The target is an energy-coupling factor transport system ATP-binding protein from Staphylococcaceae.

Target sequence: MILLKNISYKYSQSSRYALNHISIDFKKSEFVSIIGHNGSGKSTLVKIIMGILTPTEGEVYIDGEKVTEENYQTIRDKFSIVFQNPDNQFVGATVEDDVAFGLENRGVPHETMKEKVELALKEVGMWEFRTHEPHRLSGGQKQRVAIAGALVTNPDVLIMDESTSMLDPIGRRDILSLLKEIHKKRDTTIIYITHDLTEIEDSDYAYVMNKGEIASEGKVYEIYEDTDVLKESNLVLPFNIELSEALMQGEYMSYEELVKRL

Starting nanobody, numbered sequentially along the chain: QVQLVESGGGLVQPGGSLRLSCVASGFTVSDYTMNWFRQAPGKEREFVAGVTRGAGNTYYADSVKGRFTVSRDDAKNTVYLQMNSLKPEDTGVYYCKRRYGSSGPPLWGQGTQVTVSS

Folding the sequences together gives this model.
């Protein structure tokens, strides 16, 4: 569990706050989405969660323990992150070497490392590519390998930082399906960061960020009901929400509710 | 009966303060995102501030950020708008709105008049 209590943050070079009184409770073993456009504060929020930045105001708690400079190192070891650009994440000459890199930094014995790497690559469907050079993989395959490398240490929290934004639509759907399967099998908390409202369908809970504030929160269907806020946040509405608004004069209805009223 | 009743409006000088209240009846206020809107004479209704369901995260229109504070008192089933450093352009009728929900269309209060004038 990660608890943010009234988090505000101002960069020393700026007169305005990048984050302004944000309260979030990331529950254990949840799939939580954070949605917002560039400049909404998502990147600053990630840095606060990971302990890279100290909040200007408010407090961060992880598993009930307040985050301080004294415990920052231990807390950092609970997280893994998959970044937006697949090419910027590889350090190994082969797929298996790259996945193994995270375990090498933790002093894992060689035989245990081989077992964990095999399981991780099989989980993401990349075992047959284990000896390939990462740079020759498709973008979707690269992100599958990055996910394996992030999961091989068995983290408490996996952060997906706009990790599908550079993929084509098929690749994005495939990665989201993979994350859903992983979430079903593990106790890992997933924090999925995106600007695309169509990608949050499988989330347990979601937060909409705009201008350093939380402008909407709730279960996915509750987010979709908040159409005025979504439009003010410069987010592209999914087609079914646009249709409901046009037909019902701004009232959101799920596909189920639309069918029932028709 | 499900309703929203605003109060606390009035006449105030520029630089003054007012606190608006929105009392909800017939539903639990923390189950919904609650918004404040305002309408000046001859203008369209505009968003002012909101408080999210659940944890109660707050958000503001740029024109009021830093001057207005929205809050929610779950025990009193009430939403507040603290308005500080009021300006003549803040003049208008202030409305409380319950966001959409599975229970039907958005719910509006009747409004309370705020006039900022010397």
């Amino acid at each position: 569990m990660i608890l943010l209590k009234n988090i505000s943050y101002k960069y020393s070079q700026s007169s305005r706050y990048a984050l302004n009184h944000i309260s979030i409770d990331f529950k254990k073993s949840e799939f939580v989405s954070i949605i917002g456009h560039n400049g909404s504060g998502k990147s600053t929020l990630v840095k606060i969660i990971m302990g890279i930045l100290t909040p200007t105001e408010g407090e961060v708690y992880i598993d009930g323990e307040k985050v301080t400079e004294e415990n920052y190192q231990t807390i950092r070891d609970k997280f893994s992150i998959v970044f937006q650009n697949p090419d910027n994440q590889f350090v190994g000459a082969t797929v298996e070497d790259d996945v193994a890199f995270g375990l090498e930094n933790r002093g894992v014995p060689h035989e245990t490392m081989k077992e964990k790497v095999e399981l991780a690559l099989k989980e993401v469907g990349m075992w047959e590519f284990r000896t390939h050079e990462p740079h020759r993989l498709s973008g979707g395959q690269k992100q599958r390998v990055a996910i394996a490398g992030a999961l091989v240490t068995n983290p408490d929290v996996l952060i997906m930082d706009e990790s599908t934004s550079m993929l084509d639509p098929i690749g994005r759907r495939d990665i989201l399906s993979l994350l859903k399967e992983i979430h079903k099998k593990r106790d890992t908390t997933i924090i999925y960061i995106t600007h695309d409202l169509t990608e949050i369908e499988d989330s347990d809970y979601a937060y909409v960020m705009n201008k350093g504030e939380i402008a909407s929160e709730g279960k996915v269907y509750e987010i979709y009901e908040d159409t005025d806020v979504l439009k003010e946040s410069n987010l592209v509405l999914p087609f079914n929400i646009e249709l409901s608004e046009a037909l019902m004069q701004g009232e959101y209805m799920s596909y189920e509710e639309l069918v029932k009223r028709l | 009966q499900v309703q929203l009743v605003e109060s606390g409006g009035g006449l105030v000088q520029p630089g003054g303060s007012l606190r608006l209240s929105c009392v909800a009846s017939g539903f639990t206020v923390s189950d919904y995102t609650m918004n404040w809107f305002r309408q000046a004479p001859g203008k369209e209704r505009e968003f002012v501030a909101g408080v999210t369901r659940g944890a109660g995260n707050t958000y503001y229109a740029d024109s009021v950020k830093g001057r207005f504070t929205v809050s929610r008192d779950d025990a009193k089933n009430t939403v507040y708008l603290q308005m500080n450093s009021l300006k003549p352009e803040d003049t208008g009728v202030y409305y409380c709105k319950r966001r959409y929900g599975s229970s039907g269309p958005p719910l509006w209060g009747q409004g309370t008049q705020v006039t900022v004038s010397s």

All structures and binding effects described here are computed predictions, not measurements.

The first round makes A55L in the binder's CDR2, where the alanine only grazes target Ser23. Incorporating it is predicted to boost affinity greatly, and this design becomes the reference. The leucine lies across target Ser23, Ile24 and Asp25, probably burying strand surface that a methyl group cannot reach.

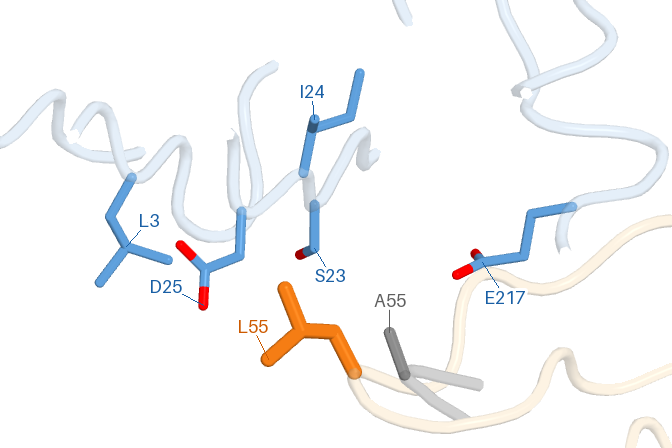
A55L beside target Ser23, Ile24 and Asp25, with the old side chain gray, the new one orange and target residues blue. Dashes in these pictures mark polar contacts in a single prediction; the text counts only contacts that most of the models share.

Next comes Y59F/S102E. In CDR2, Tyr59 hydrogen-bonds to target Asn210 and rests on Glu213 and Ala215; in CDR3, Ser102 skims target Tyr221 and Glu225. Once both edits are introduced, the nanobody becomes a tighter binder in the model, and the new reference. Phe59 gives up the hydrogen bond but keeps those neighbors and also reaches target Val229 and Glu232, while Glu102 makes only glancing contacts. Broader ring packing may explain the gain, though neither edit is isolated.

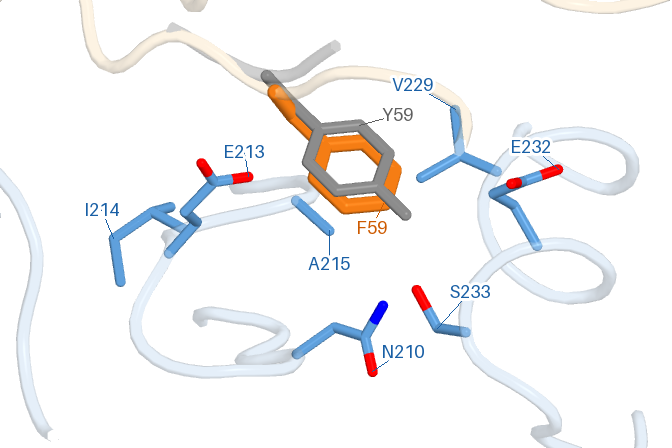
Y59F among target Asn210, Glu213, Ala215, Val229 and Glu232.

F59E/Y100D replaces that phenylalanine along with CDR3 Tyr100, which leans on target Tyr221 and Glu225. The pair is predicted to be highly unfavorable for binding. No reliable pose emerges; plausibly, trading two rings for carboxylates both removes packing and brings negative charge to an acidic surface.

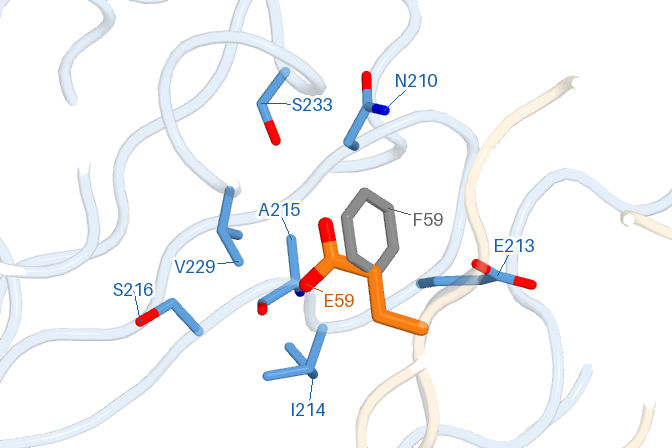
F59E laid onto the earlier pose, near target Glu213, Ala215 and Val229.

N35D/Y100R changes Tyr100 again, together with CDR1 Asn35, which just brushes target Asp226. Applied to the reference, it disfavors predicted binding. Arg100 forms a salt bridge with target Glu225 but leaves Tyr221, Asp35 finds no steady partner, and binder Phe47 and Phe59 lose target Val229. Lost packing, or repulsion between Asp35 and target Asp226, may outweigh the new bridge.

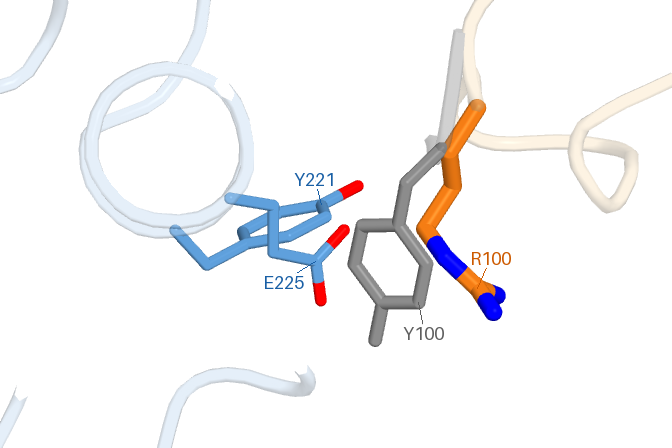
Y100R beside target Tyr221 and Glu225.

R53Y/R99Q exchanges two arginines. Arg53 in CDR2 pairs with target Glu222; Arg99 in CDR3 bridges target Glu222 and Asp226 and hydrogen-bonds to Ser216 and the Glu217 backbone. Incorporating these edits is expected to reduce affinity sharply. The complex cannot be placed with confidence, perhaps because neutral side chains leave that acidic cluster without countercharges.

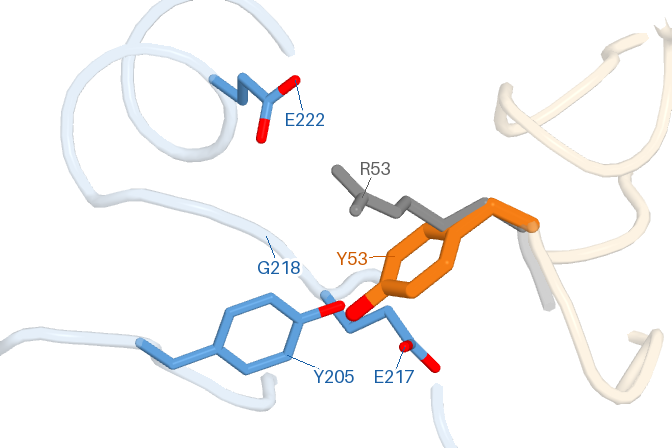
R53Y laid onto the earlier pose, near target Tyr205, Glu217 and Glu222.

In T52V/E102D, the outgoing CDR2 threonine hydrogen-bonds to target Glu217, while Glu102 hovers by target Lys219, Tyr221 and Glu222. With both introduced, the nanobody becomes a much weaker binder in the model. Val52 sits against target Ser216 and Glu217 but has no hydroxyl, and binder Asn57 also loses its bond to Glu217. Asp102 bonds to target Tyr221 but brings its charge close to Glu222. Either change could be costly.

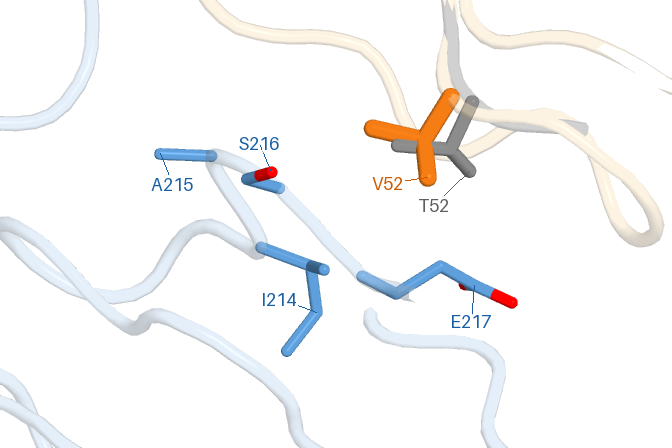
T52V beside target Ser216 and Glu217.

N57Y/R99N alters Arg99 and CDR2 Asn57, which hydrogen-bonds to the target's Ser23 backbone and Glu217 and rests against Ile214. The combination is computed to be very unfavorable for binding. There is no trustworthy pose to inspect, but tyrosine is probably too bulky to copy the asparagine's bonds, and Asn99 lacks arginine's reach and charge.

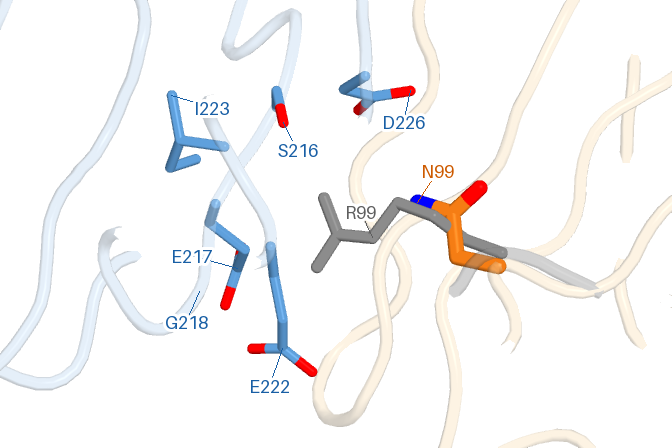
R99N laid onto the earlier pose, near target Ser216, Glu217, Glu222 and Asp226.

The next round makes R53T alone, at the arginine paired with target Glu222. Applied to the reference, it disfavors binding in the prediction. Threonine merely rests on target Glu217, so the lost salt bridge is the likely cost.

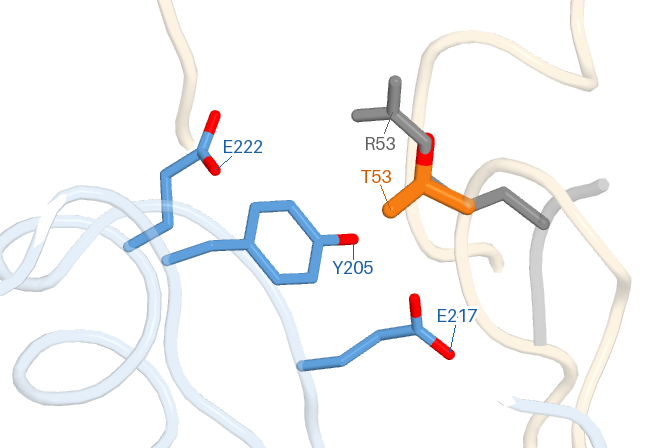
R53T near target Tyr205, Glu217 and Glu222.

T52S/R53V changes that arginine along with the threonine bonded to target Glu217. Incorporating both is predicted to reduce affinity substantially. Ser52 preserves the hydrogen bond, but Val53 trades the salt bridge for contact with Glu217, and binder Phe59 and Arg99 lose some packing. The missing charge probably contributes again, though it may not explain the whole drop.

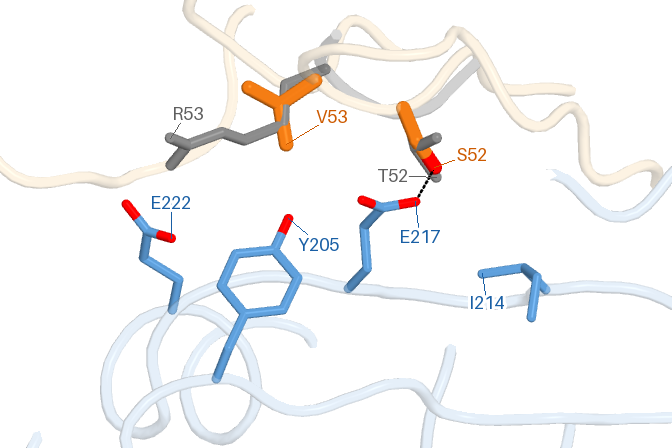
T52S/R53V near target Ile214, Glu217 and Glu222.

N57I/Y100S replaces the asparagine linking target Ser23 and Glu217, and the ring lying on target Tyr221 and Glu225. Once these edits are in, the design is expected to be a far weaker binder. Its placement is uncertain; isoleucine has no side-chain hydrogen bonds to offer and serine covers little surface, so both may matter.

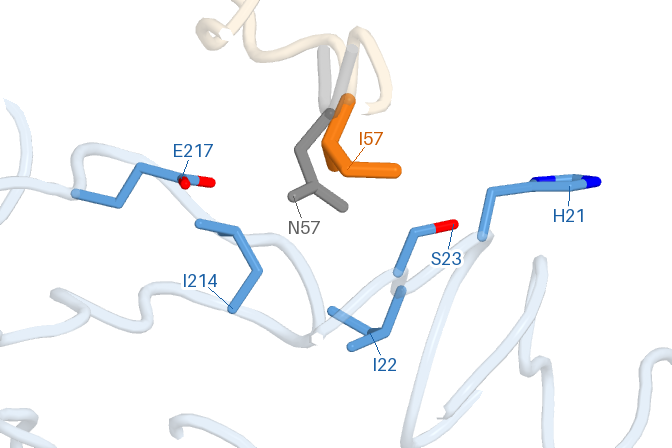
N57I laid onto the earlier pose, near target Ser23, Ile214 and Glu217.

N57M/Y100H revisits the same two positions and their contacts. It is predicted to be strongly unfavorable for binding. Again no dependable pose appears, even with a ring retained at 100, which casts suspicion on the loss of Asn57 without isolating it.

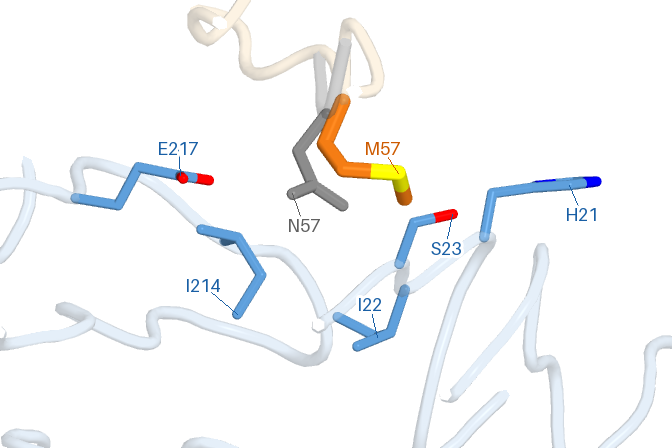
N57M laid onto the earlier pose, near target Ser23, Ile214 and Glu217.

E102M changes only the glutamate lying loosely by target Lys219, Tyr221 and Glu222. Applied to the reference, it heavily disfavors modelled binding. Methionine just grazes target Tyr221, and binder Arg99 loses its bridge to target Glu222. Glu102 may help hold CDR3 in position, since its own faint contacts do not explain so large an effect.

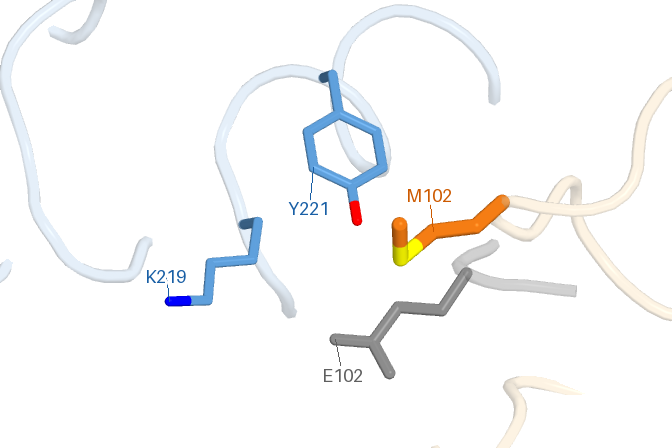
E102M near target Lys219 and Tyr221.

T33K/N57M edits CDR1 Thr33, in slight contact with target Glu217, and the asparagine bonded to target Ser23 and Glu217. Incorporating the pair is predicted to reduce affinity greatly. The binder adopts a different pose, with Lys33 engaging target Ser216, Glu217, Glu222 and Asp226, and Met57 only skimming Glu217. The lysine may compete with binder Arg99 for that site, while the asparagine's bonds go unreplaced.

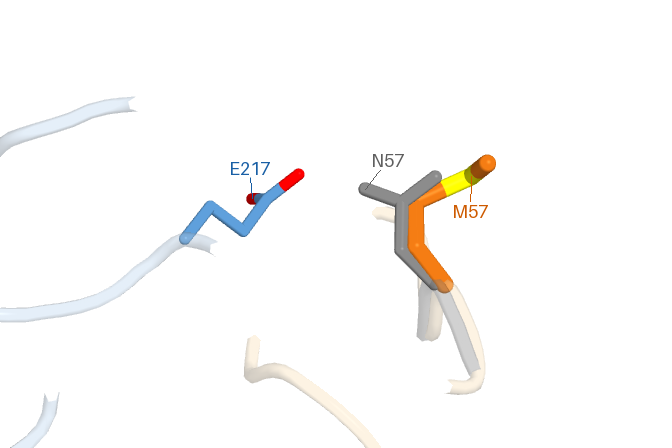
N57M near target Glu217, with the old binder laid onto the new pose.

N35R/G101S changes two lightly engaged residues: Asn35 near target Asp226, and CDR3 Gly101 near target Tyr221 and Glu222. With both introduced, the nanobody becomes a tighter binder by prediction and takes over as the reference. Arg35 forms a salt bridge with target Asp226, bonds to the Ala215 backbone and lies against Val229. Ser101 and the Glu102 backbone both hydrogen-bond to target Glu222. Each edit supplies donors suited to this acidic patch, so both may contribute.

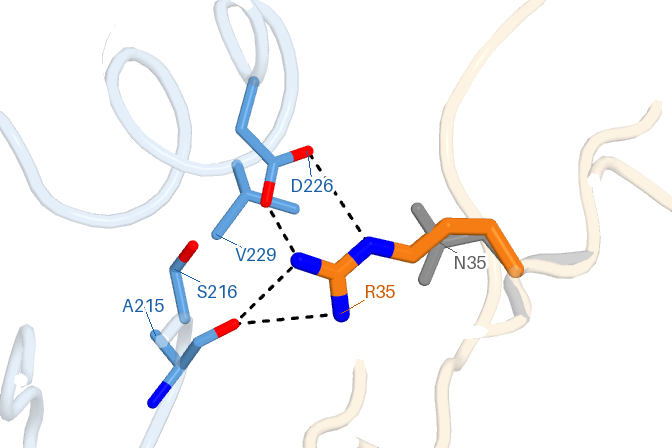
N35R among target Ala215, Ser216, Asp226 and Val229.

R99G/E102Y replaces the arginine spanning target Glu222 and Asp226, and the glutamate that now touches target Lys219 and bonds to Glu222 through its backbone. This is computed to be deeply unfavorable for binding. No credible pose results, perhaps because glycine erases the arginine's network and loosens CDR3, though the tyrosine may share the blame.

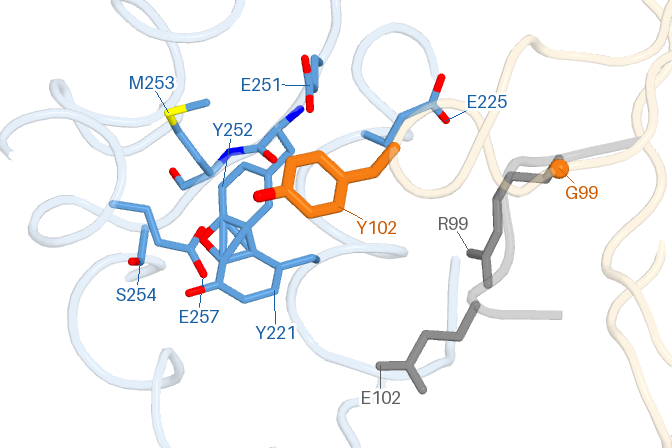
R99G/E102Y laid onto the earlier pose, with target Tyr221, Glu225, Tyr252 and Glu257.

Y100L changes the ring now resting on target Glu222 and Glu225. Applied to the reference, it is about binding-neutral in the model, and tyrosine stays. Leucine covers target Tyr221 and Glu225, suggesting that nonpolar bulk can do this job without a ring or hydroxyl.

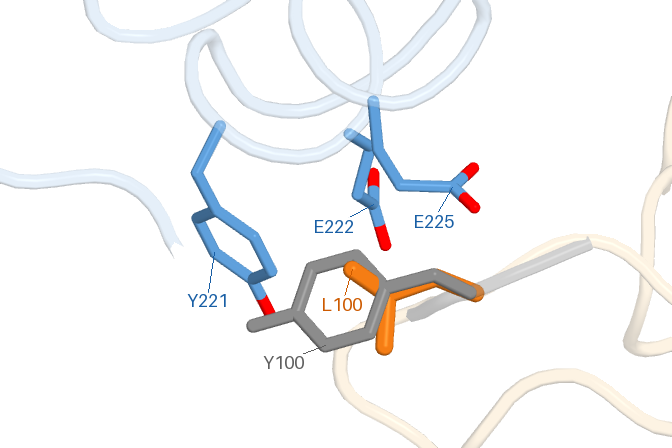
Y100L beside target Tyr221, Glu222 and Glu225.

R35T replaces the arginine that engages target Ala215, Asp226 and Val229. Incorporating it is predicted to reduce affinity, so Arg35 stays. Threonine makes no lasting target contact, and binder Thr52 and Asn57 lose their bonds to target Glu217. Reach and positive charge seem to matter here, and may steady the neighboring contacts.

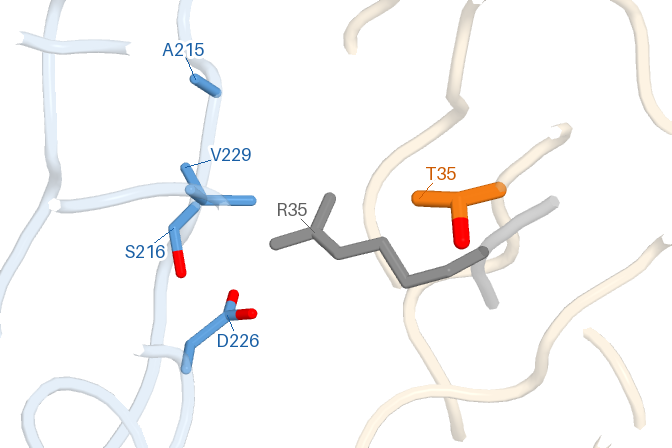
R35T near target Ala215, Asp226 and Val229.

The best design overall carries N35R/A55L/Y59F/G101S/S102E, has a confidently modelled interface and is predicted to bind far better than the start.

Final sequence: QVQLVESGGGLVQPGGSLRLSCVASGFTVSDYTMRWFRQAPGKEREFVAGVTRGLGNTFYADSVKGRFTVSRDDAKNTVYLQMNSLKPEDTGVYYCKRRYSESGPPLWGQGTQVTVSS

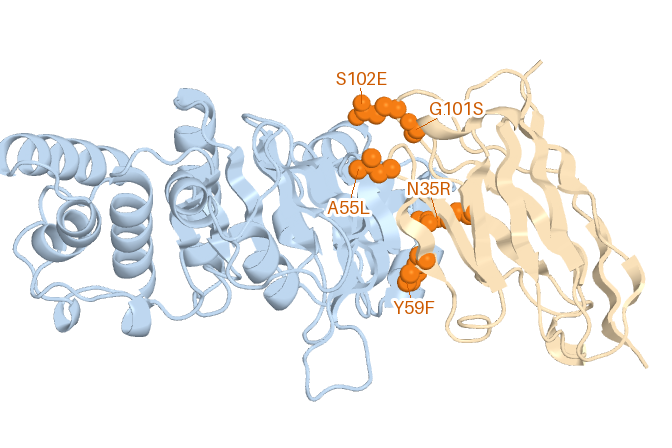
The final complex, with the target pale blue, the binder pale orange and side chains that differ from the start as orange spheres.

Against this target, the predictions favor positive charge and hydrogen-bond donors facing the acidic cluster of Glu217, Glu222 and Asp226. Binder arginines at 35, 53 and 99 supply the charge, and Thr52, Asn57 and Ser101 add compact polar contacts. Single edits support Arg35 and Arg53. Every replacement of Arg99 or Asn57 fares badly, though always alongside another edit.

Around that polar center, the predictions favor nonpolar cover: Leu55 on target Ser23 and Ile24, Phe59 over target Ala215 and Val229, and tyrosine or leucine at 100 against target Glu225. In the framework, binder Asp62 and Lys65 pair with target Lys211 and Glu213, while Phe37 and Phe47 meet target Asp228 and Val229, all untested by edits.

The results argue against removing those arginines or making positions 52 and 57 nonpolar, and, from paired edits only, against acids at 35, 59 and 100. Charge alone is an incomplete guide, however: the variants adding Lys33 or Arg100 gain salt bridges yet lose predicted affinity, and Glu102 is best kept despite its acidic surroundings.